# An antibody Fv against a bacterial GTP-binding protein

A glutamate projected from a helix of the target, a bacterial GTP-binding protein, and in the starting model a loop of the antibody Fv surrounded it with hydrogen bonds. Nearby lay histidines, further acidic residues and an arginine. All structures and binding outcomes here are predictions drawn from modeled interfaces, not measurements.

Target sequence: MTLEKHDLVHEFPEYRERIHTLKTQDAHFARLFAEYHELDHEIRRVEQELETPSDAVVEQLKQRRVRLKDELYRLLQAA

Starting Fv: VH: EVQLVESGGGLVQPGGSLRLSCAASGFTSTLGWMHWVRQAPGKGLEWVAYITRFSLLPYYADSVKGRFTISADTSKNTAYLQMNSLRAEDTAVYYCARAEPFFDPDDEYYLAMDYWGQGTLVTVSS VL: DIQMTQSPSSLSASVGDRVTITCRASQSIGNNLAWYQQKPGKAPKLLIYSFSSLHSGVPSRFSGSRSGTDFTLTISSLQPEDFATYYCQQLKTFSTTFGQGTKVEIK

Co-folded model of the target and the binder:
Amino acid sequence: MTLEKHDLVHEFPEYRERIHTLKTQDAHFARLFAEYHELDHEIRRVEQELETPSDAVVEQLKQRRVRLKDELYRLLQAA
Amino acid sequence: EVQLVESGGGLVQPGGSLRLSCAASGFTSTLGWMHWVRQAPGKGLEWVAYITRFSLLPYYADSVKGRFTISADTSKNTAYLQMNSLRAEDTAVYYCARAEPFFDPDDEYYLAMDYWGQGTLVTVSS
Amino acid sequence: DIQMTQSPSSLSASVGDRVTITCRASQSIGNNLAWYQQKPGKAPKLLIYSFSSLHSGVPSRFSGSRSGTDFTLTISSLQPEDFATYYCQQLKTFSTTFGQGTKVEIK
């Protein structure tokens, strides 16, 4: 769904405790975590507004969100 | 040492132009969700413009659409407000503000403007 | 646009008083409400986000509550440093809006 949240805990529920640990103890993870959620928020708000950007712009944002999610996943696996 | 610093205010005649700058420093991320908020003398806060962080899409209050342009240079962590066709009612202190997400225990997040600059005065007078 | 109607526009109170300020949203904004304090010549300062959550460093005498589209800021025991103007803000939409402000003055 275009309005569905993609927050990291819902994407990787099995890593909930590790997400909280890394968010508070690892500055690199914390920065990527914040960026991912800020990007997710922007995508959701852009899709809700009456003055939406082109499909190409939205797809670029979604591709960036995927890349951030993949990097966060690699960090979660390595922890 | 997180700071937002506005510059570019001054006295200008009606119909004139000014460009405001808001330099951000000390943040761990790049340029955040930047807003311009103004306050006329003795009046309340009025939102003016917003630029999205990632797609750099501008949004404006109806009172300034077509006259003001918000932009950002992410390499300099700086947002700008180009103000054209200025009117007496545009006289105000202009603040830049950065909205940040705040997370609740259910991992829901909500924006709030937790960083504000000191403001820069724009006076539009003949 | 979502209108935020703030009341009262001003009030007079004494140190130690309980103070209540109300904002009503013209439509549902969920929990997307913040409260700010502003002193003369200064930028606004965030007090409360998500209608009831205190920002870091804000004294516990400040609290926020919600009933539908009605939001309330309460100061349980007014202190000398609390004499200021207070604003609510909805942040549900990109075209965010502020209430018109409530000036809290010394009685």

Residues are numbered sequentially along each chain. The glutamate was target E42, and the loop around it was heavy-chain CDR-H2.

## Step 1: heavy-chain F54W and P101G

Computed binding was essentially unaltered by heavy-chain F54W and P101G. In CDR-H2, tryptophan kept most of phenylalanine's contacts, including target L39, R64 and the backbone hydrogen bond to E42, but left E38. In CDR-H3, glycine gave up proline's contact with E38. The larger ring apparently fitted without reaching anything new. Neither mutation was kept.

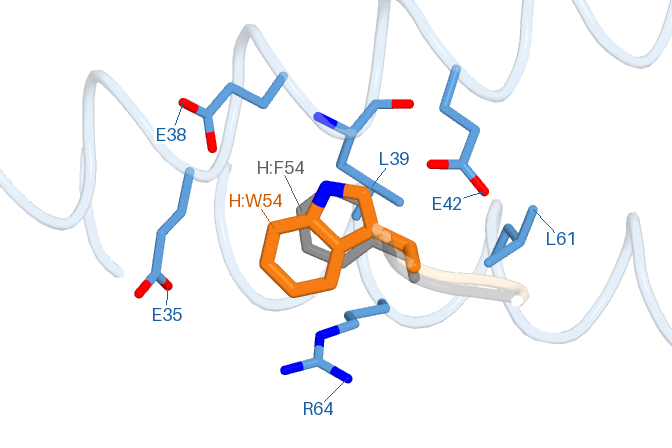
Heavy-chain F54W near target L39, E42 and R64, with the old side chain gray, the new one orange and target residues blue. Dashes in these pictures mark polar contacts in a single prediction; the discussion ignores those that don't recur across predictions.

## Step 2: heavy-chain T28K

Think of heavy-chain T28K as a neutral mutation for predicted binding. This CDR-H1 threonine had no lasting contact, and lysine only grazed target R31, an unpromising partner for another positive charge. Heavy-chain D107 gained a salt bridge to target K23, without net benefit. Threonine stayed.

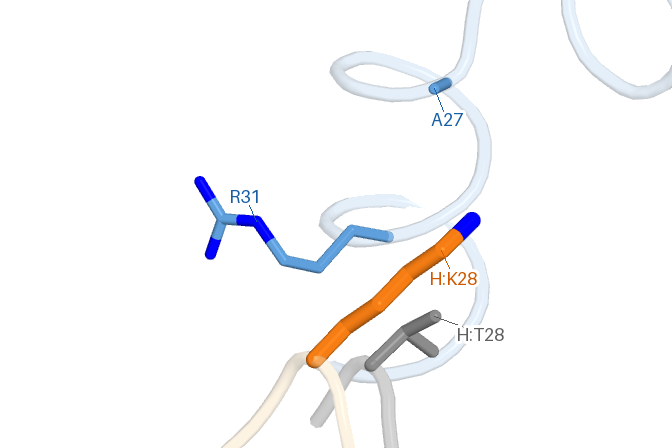
Heavy-chain T28K with target A27 and R31.

## Step 3: heavy-chain T52V and F54L

Introduced into the starting design, heavy-chain T52V and F54L produced a loss in predicted binding. Both CDR-H2 residues had touched target E42, and the variant could not be placed reliably. Valine lacks the hydroxyl with which threonine can bond to a carboxylate, a plausible cause, although the smaller residue at 54 may have shared responsibility. Both were dropped.

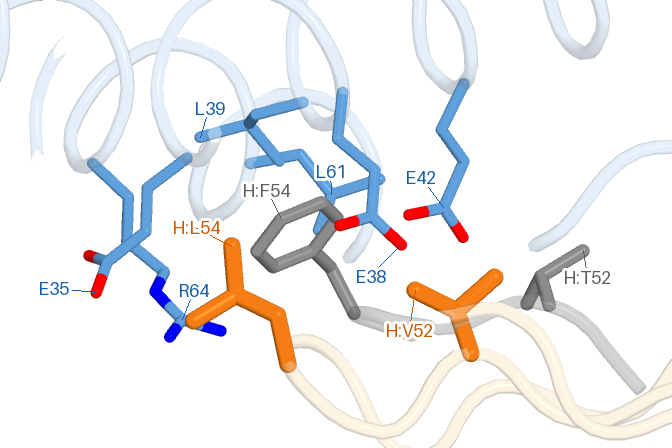
Heavy-chain T52V and F54L with target E38, L39, E42 and R64.

## Step 4: heavy-chain S55R

For heavy-chain S55R, the computed result was weaker binding. The CDR-H2 serine had bonded to target E42 through both backbone and side chain while resting against L61. The arginine variant yielded no dependable model of the complex. Its charge complemented glutamate, but its length probably did not suit such a close arrangement. Serine remained.

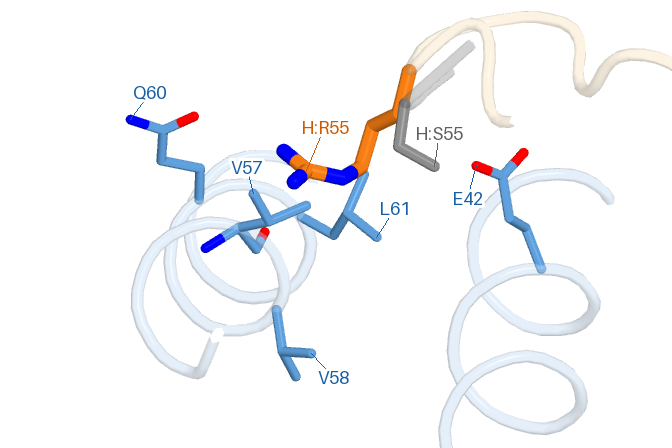
Heavy-chain S55R, overlaid on the earlier pose, with target E42, V57 and L61.

## Step 5: heavy-chain L111F and light-chain L91D

Heavy-chain L111F with light-chain L91D amounted to an upgrade in predicted binding. In CDR-H3, leucine had touched target H41, and the broader phenylalanine covered E38 as well. In CDR-L3, aspartate preserved the backbone hydrogen bond to target R45 and added a salt bridge that leucine could not offer. Either or both may have helped, and both entered the best design so far.

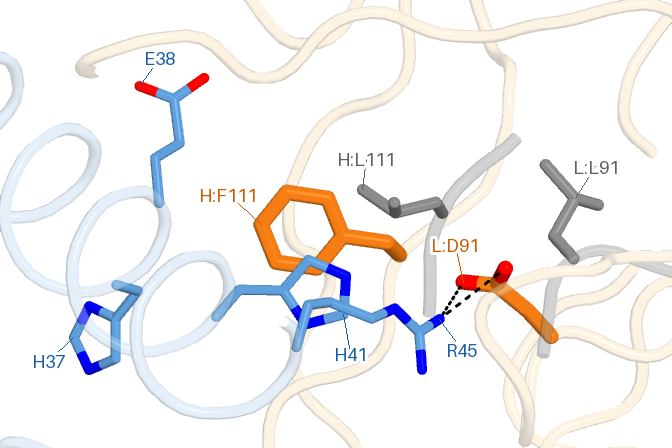
Heavy-chain L111F and light-chain L91D with target E38, H41 and R45.

## Step 6: heavy-chain R53L

Introduced into the best design so far, heavy-chain R53L produced a large loss in predicted binding. The CDR-H2 arginine had formed salt bridges with target E35 and E38 and a backbone hydrogen bond to E42. Leucine held none of these, and neighboring heavy-chain F54 lost its grip on E38 and E42. The arginine seemed to anchor the loop on this acidic patch, and it stayed.

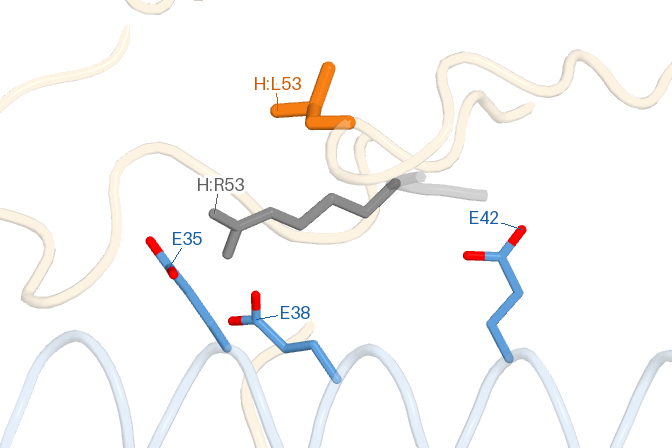
Heavy-chain R53L with target E35, E38 and E42.

## Step 7: heavy-chain F54L and D107G

Computed binding was much weaker with heavy-chain F54L and D107G. Leucine retained only target L39 from phenylalanine's broad footprint. At the CDR-H3 position, aspartate had formed a salt bridge with target R16 and a hydrogen bond with H20, whereas glycine merely brushed D7. Both ring coverage and charge pairing were lost, so the blame could not be apportioned. The pair was discarded.

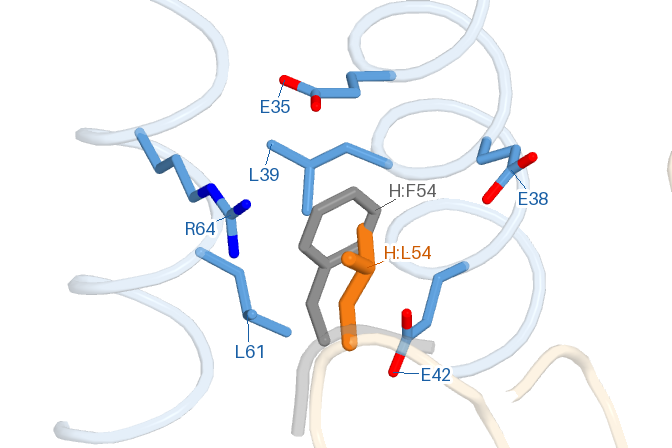
Heavy-chain F54L with target E35, E38, L39, E42 and R64.

## Step 8: heavy-chain P101L

Think of heavy-chain P101L as a predicted upgrade to binding. Proline in CDR-H3 had lain against target H37 and E38. Leucine kept H37 and reached A34, whose small nonpolar side chain plausibly left room for it. Elsewhere, heavy-chain Y50 gained a hydrogen bond to target R45, and heavy-chain E108 a salt bridge to K5. The mutation was carried forward.

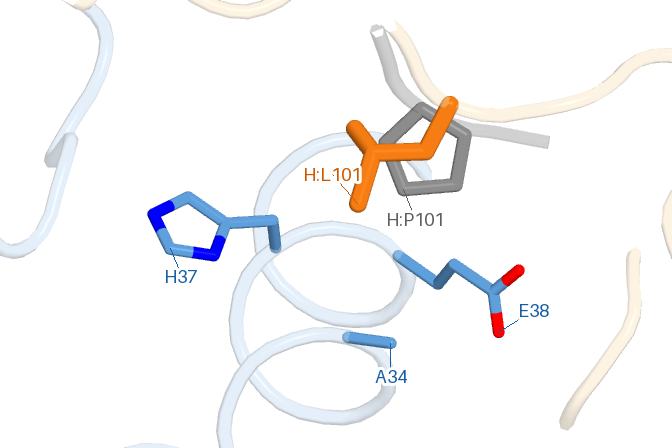
Heavy-chain P101L with target A34, H37 and E38.

## Step 9: heavy-chain F54L and light-chain F94L

Added to the best design so far, heavy-chain F54L and light-chain F94L lowered predicted binding. Leucine at 54 kept target L39 and the backbone bond to E42 but left E35, E38 and R64. In CDR-L3, leucine retained target Q48 and E49 and added R45. The heavy-chain E108 salt bridge to K5 disappeared. The losses apparently outweighed the gain, and the variant was set aside.

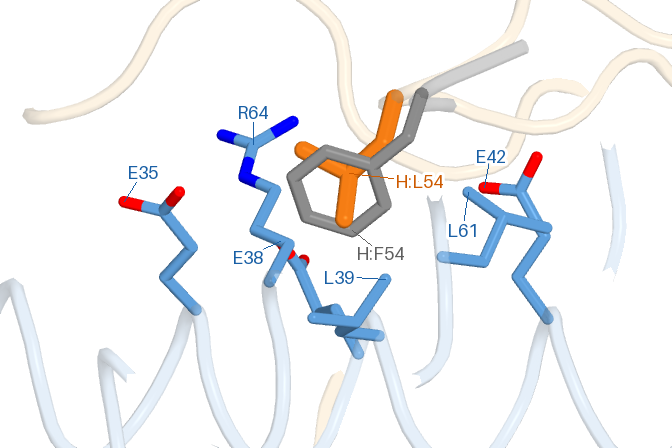
Heavy-chain F54L with target E38, L39, E42 and R64.

## Step 10: light-chain T96L

For light-chain T96L, computed binding was about the same. The CDR-L3 threonine had made no persistent contact, and leucine only skimmed target R45, probably burying too little surface to matter. It was not adopted.

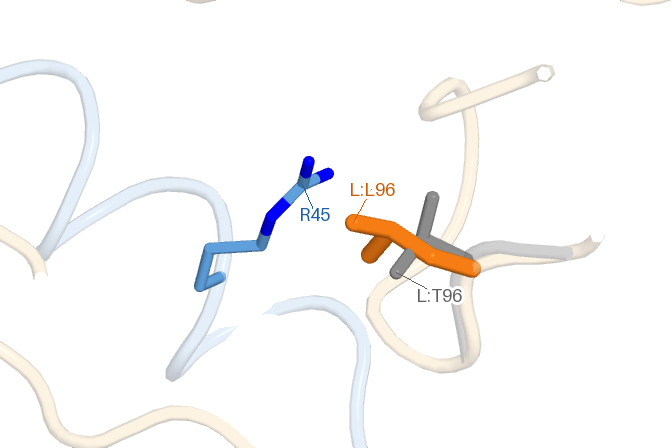
Light-chain T96L with target R45.

## Step 11: heavy-chain T30D and F54L, light-chain F94L

Heavy-chain T30D and F54L with light-chain F94L came out as an upgrade in predicted binding, and all three were kept. Heavy-chain L54 now touched only target E42, while light-chain L94 lay against R45 and Q48, leaving E49. Heavy-chain L57 moved from target P53 to V46, and heavy-chain D106 from H10 to R16.

The variant differed from step 9 only by T30D, which therefore made the difference in this background. Yet neither threonine nor aspartate at this CDR-H1 position steadily touched the target, so direct contacts did not explain the effect.

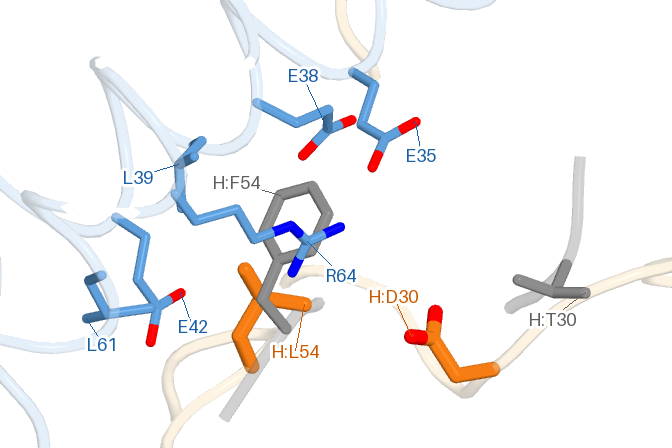
Heavy-chain T30D and F54L with target E38, L39, E42 and R64.

## Step 12: heavy-chain Y109F

Introduced into the best design so far, heavy-chain Y109F caused a large drop in predicted binding. This CDR-H3 tyrosine had nestled among target K5, D7, H37, D40 and H41, bonding to K5 and D7 through backbone contacts and also to D40. With phenylalanine, no trustworthy binding mode emerged. Only the hydroxyl had been removed, which pointed to its likely bond with D40 as critical. Tyrosine stayed.

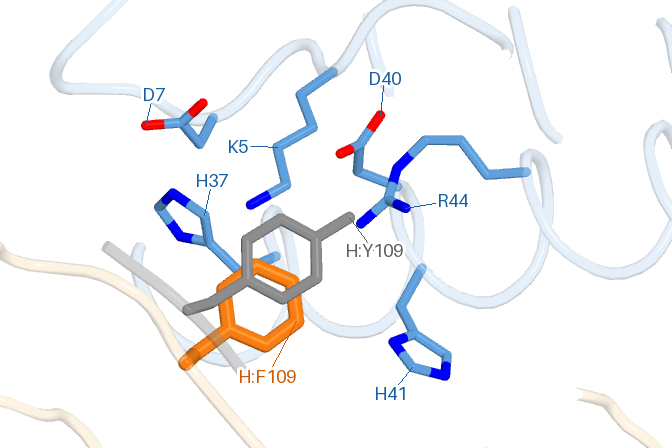
Heavy-chain Y109F with target K5, D7, H37, D40 and H41.

## Step 13: heavy-chain Y109N

Computed binding was far weaker with heavy-chain Y109N, and the complex could not be modeled with confidence. Asparagine can donate hydrogen bonds, but it was probably too short to reach target D40 and had no ring to lay against H37 and H41. The position appeared to need ring and hydroxyl together, and the mutation was dropped.

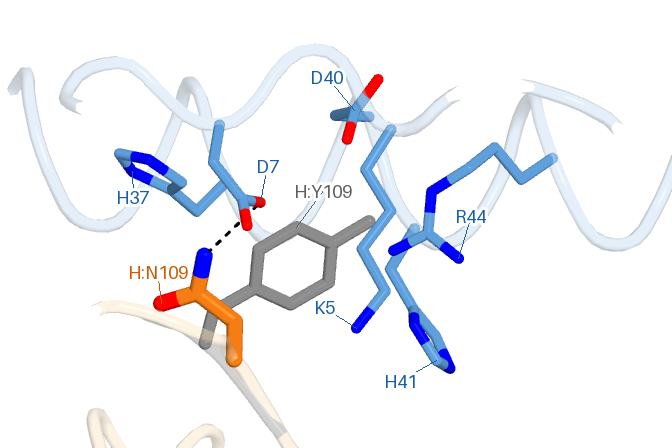
Heavy-chain Y109N with target H37, D40 and H41.

## Step 14: heavy-chain L101I

Think of heavy-chain L101I as a downgrade to predicted binding. Isoleucine kept target H37 and E38 but lost A34, and the backbone bond from heavy-chain R53 to E42 also went. Branching closer to the backbone may have denied it leucine's reach, just as proline and glycine had missed A34. Leucine was retained.

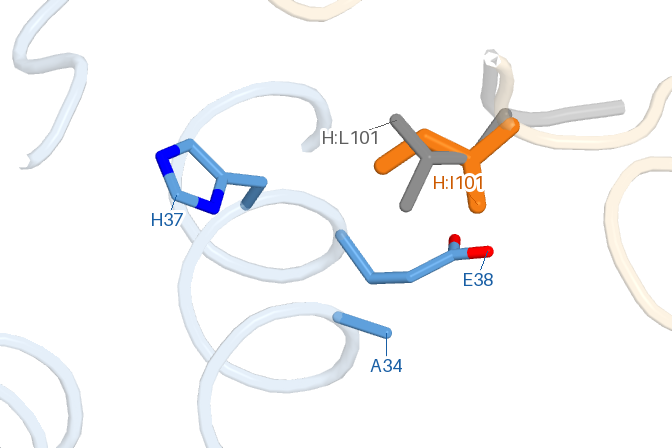
Heavy-chain L101I with target A34, H37 and E38.

## Step 15: heavy-chain S55T and light-chain L94A

Placed in the best design so far, heavy-chain S55T and light-chain L94A produced no net change in predicted binding. Threonine preserved serine's hydrogen bonds to target E42 and added contact with V46. Alanine only lightly met R45 and Q48, where leucine had packed. A gain and a loss may have canceled, or both may have been minor. Neither was carried forward.

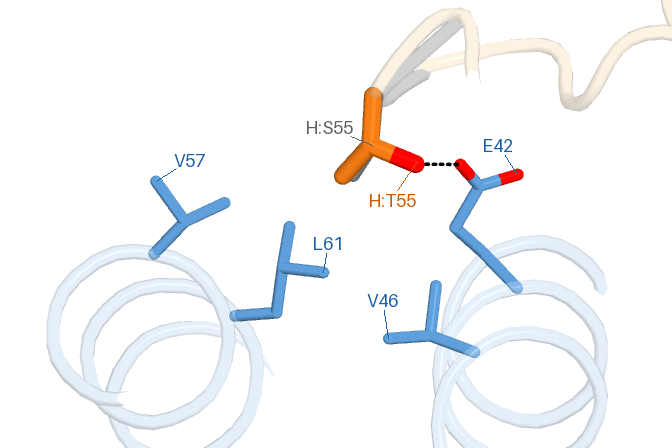
Heavy-chain S55T with target E42, V46 and L61.

## Step 16: heavy-chain L101I and F111N, light-chain L94F

For heavy-chain L101I and F111N with light-chain L94F, computed binding was much weaker. The Fv shifted on the target. Isoleucine left target A34 and H37, asparagine traded the ring's packing on E38 and H41 for a hydrogen bond to H41, and light-chain F94 exchanged R45 for E49. L101I alone had cost less, suggesting further harm from the other mutations, perhaps through the missing ring at 111. All were discarded.

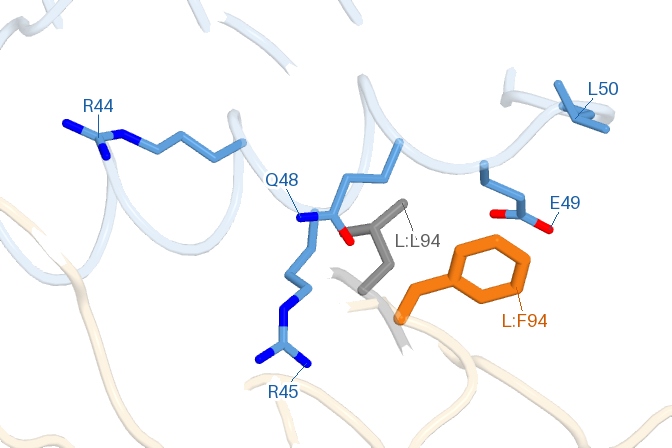
Light-chain L94F with target R45, Q48 and E49.

## Step 17: heavy-chain W33H and T52K

Heavy-chain W33H with T52K amounted to a severe downgrade in predicted binding. The CDR-H1 tryptophan had bonded to target E38 and spanned H41, E42 and R45, while the smaller histidine held no stable contact. Lysine lost threonine's hydrogen bond to E42 and found a salt bridge to E51, but sat near the like-charged R45. The Fv moved, and heavy-chain R53 left E38 and E42. The new ion pair seemed poor compensation, and neither mutation was kept.

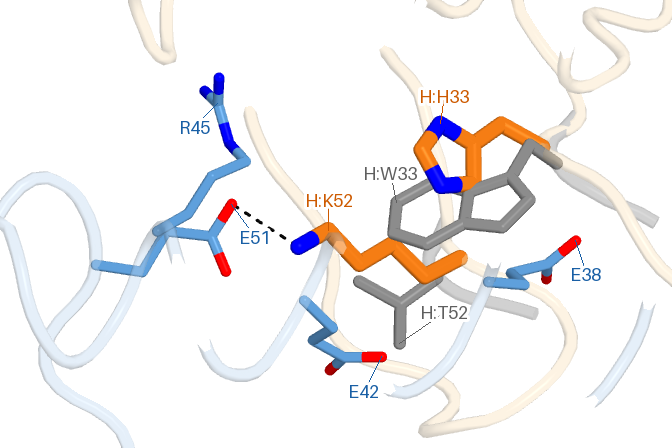
Heavy-chain W33H and T52K with target E38, E42, R45 and E51, the earlier binder overlaid on the new pose.

## Step 18: heavy-chain D107G

Introduced into the best design so far, heavy-chain D107G produced a large loss in predicted binding. Aspartate had bonded to target H20 and paired with K23, whereas glycine only glanced against D7, V9, H10 and R16. Lost charge pairing and a looser CDR-H3 were both plausible causes, and the result suggested that D107G had also contributed in step 7. Aspartate stayed.

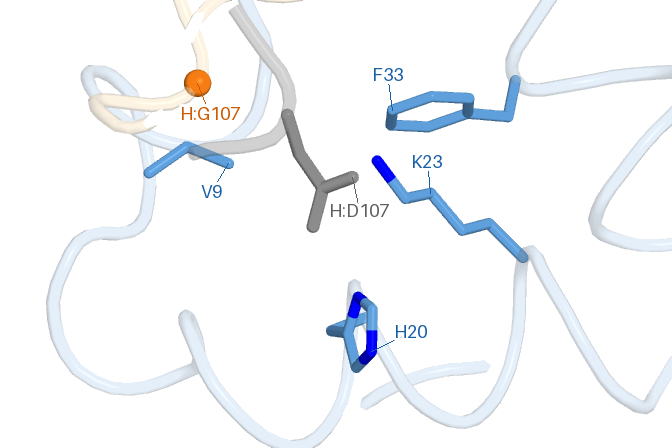
Heavy-chain D107G with target V9, H20 and K23.

## What the target wanted from a binder

The best design overall came from step 11 and was predicted to bind far better than the start. It carried heavy-chain T30D, F54L, P101L and L111F, and light-chain L91D and F94L.

Final Fv: VH: EVQLVESGGGLVQPGGSLRLSCAASGFTSDLGWMHWVRQAPGKGLEWVAYITRLSLLPYYADSVKGRFTISADTSKNTAYLQMNSLRAEDTAVYYCARAELFFDPDDEYYFAMDYWGQGTLVTVSS VL: DIQMTQSPSSLSASVGDRVTITCRASQSIGNNLAWYQQKPGKAPKLLIYSFSSLHSGVPSRFSGSRSGTDFTLTISSLQPEDFATYYCQQDKTLSTTFGQGTKVEIK

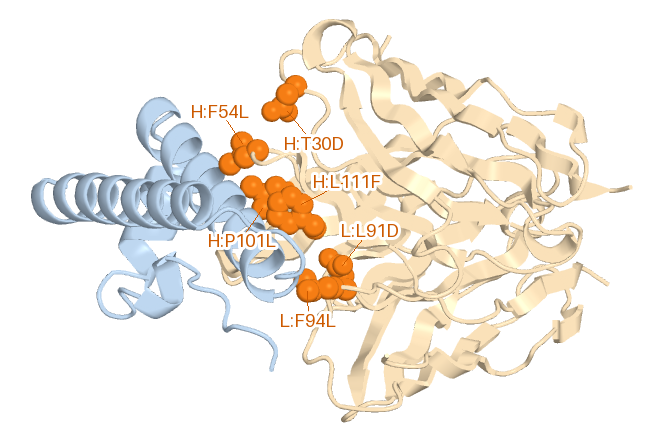
The final complex, with the target pale blue, the binder pale orange and the mutated side chains as orange spheres.

The predictions favored matched charges at separate patches: heavy-chain R53 against target E38, and heavy-chain D107 near H20 and K23. Light-chain D91 against R45 fitted that pattern, although it was never tested alone. Around target E42, they favored small hydroxyl side chains at heavy-chain 52 and 55.

Along the helix bearing target H37 and H41, shape mattered. The models preferred tyrosine at heavy-chain 109 and leucine at 101, with heavy-chain W33 and F111 supported only by combined mutations. Heavy-chain 54 and light-chain 94 accepted several hydrophobic residues, depending on context, and the paired leucines paid off only alongside heavy-chain D30.

The predictions argued against removing the anchoring charges, altering the tyrosine or crowding E42 with long basic side chains. Mutations that merely grazed the target's surface brought no expected gain.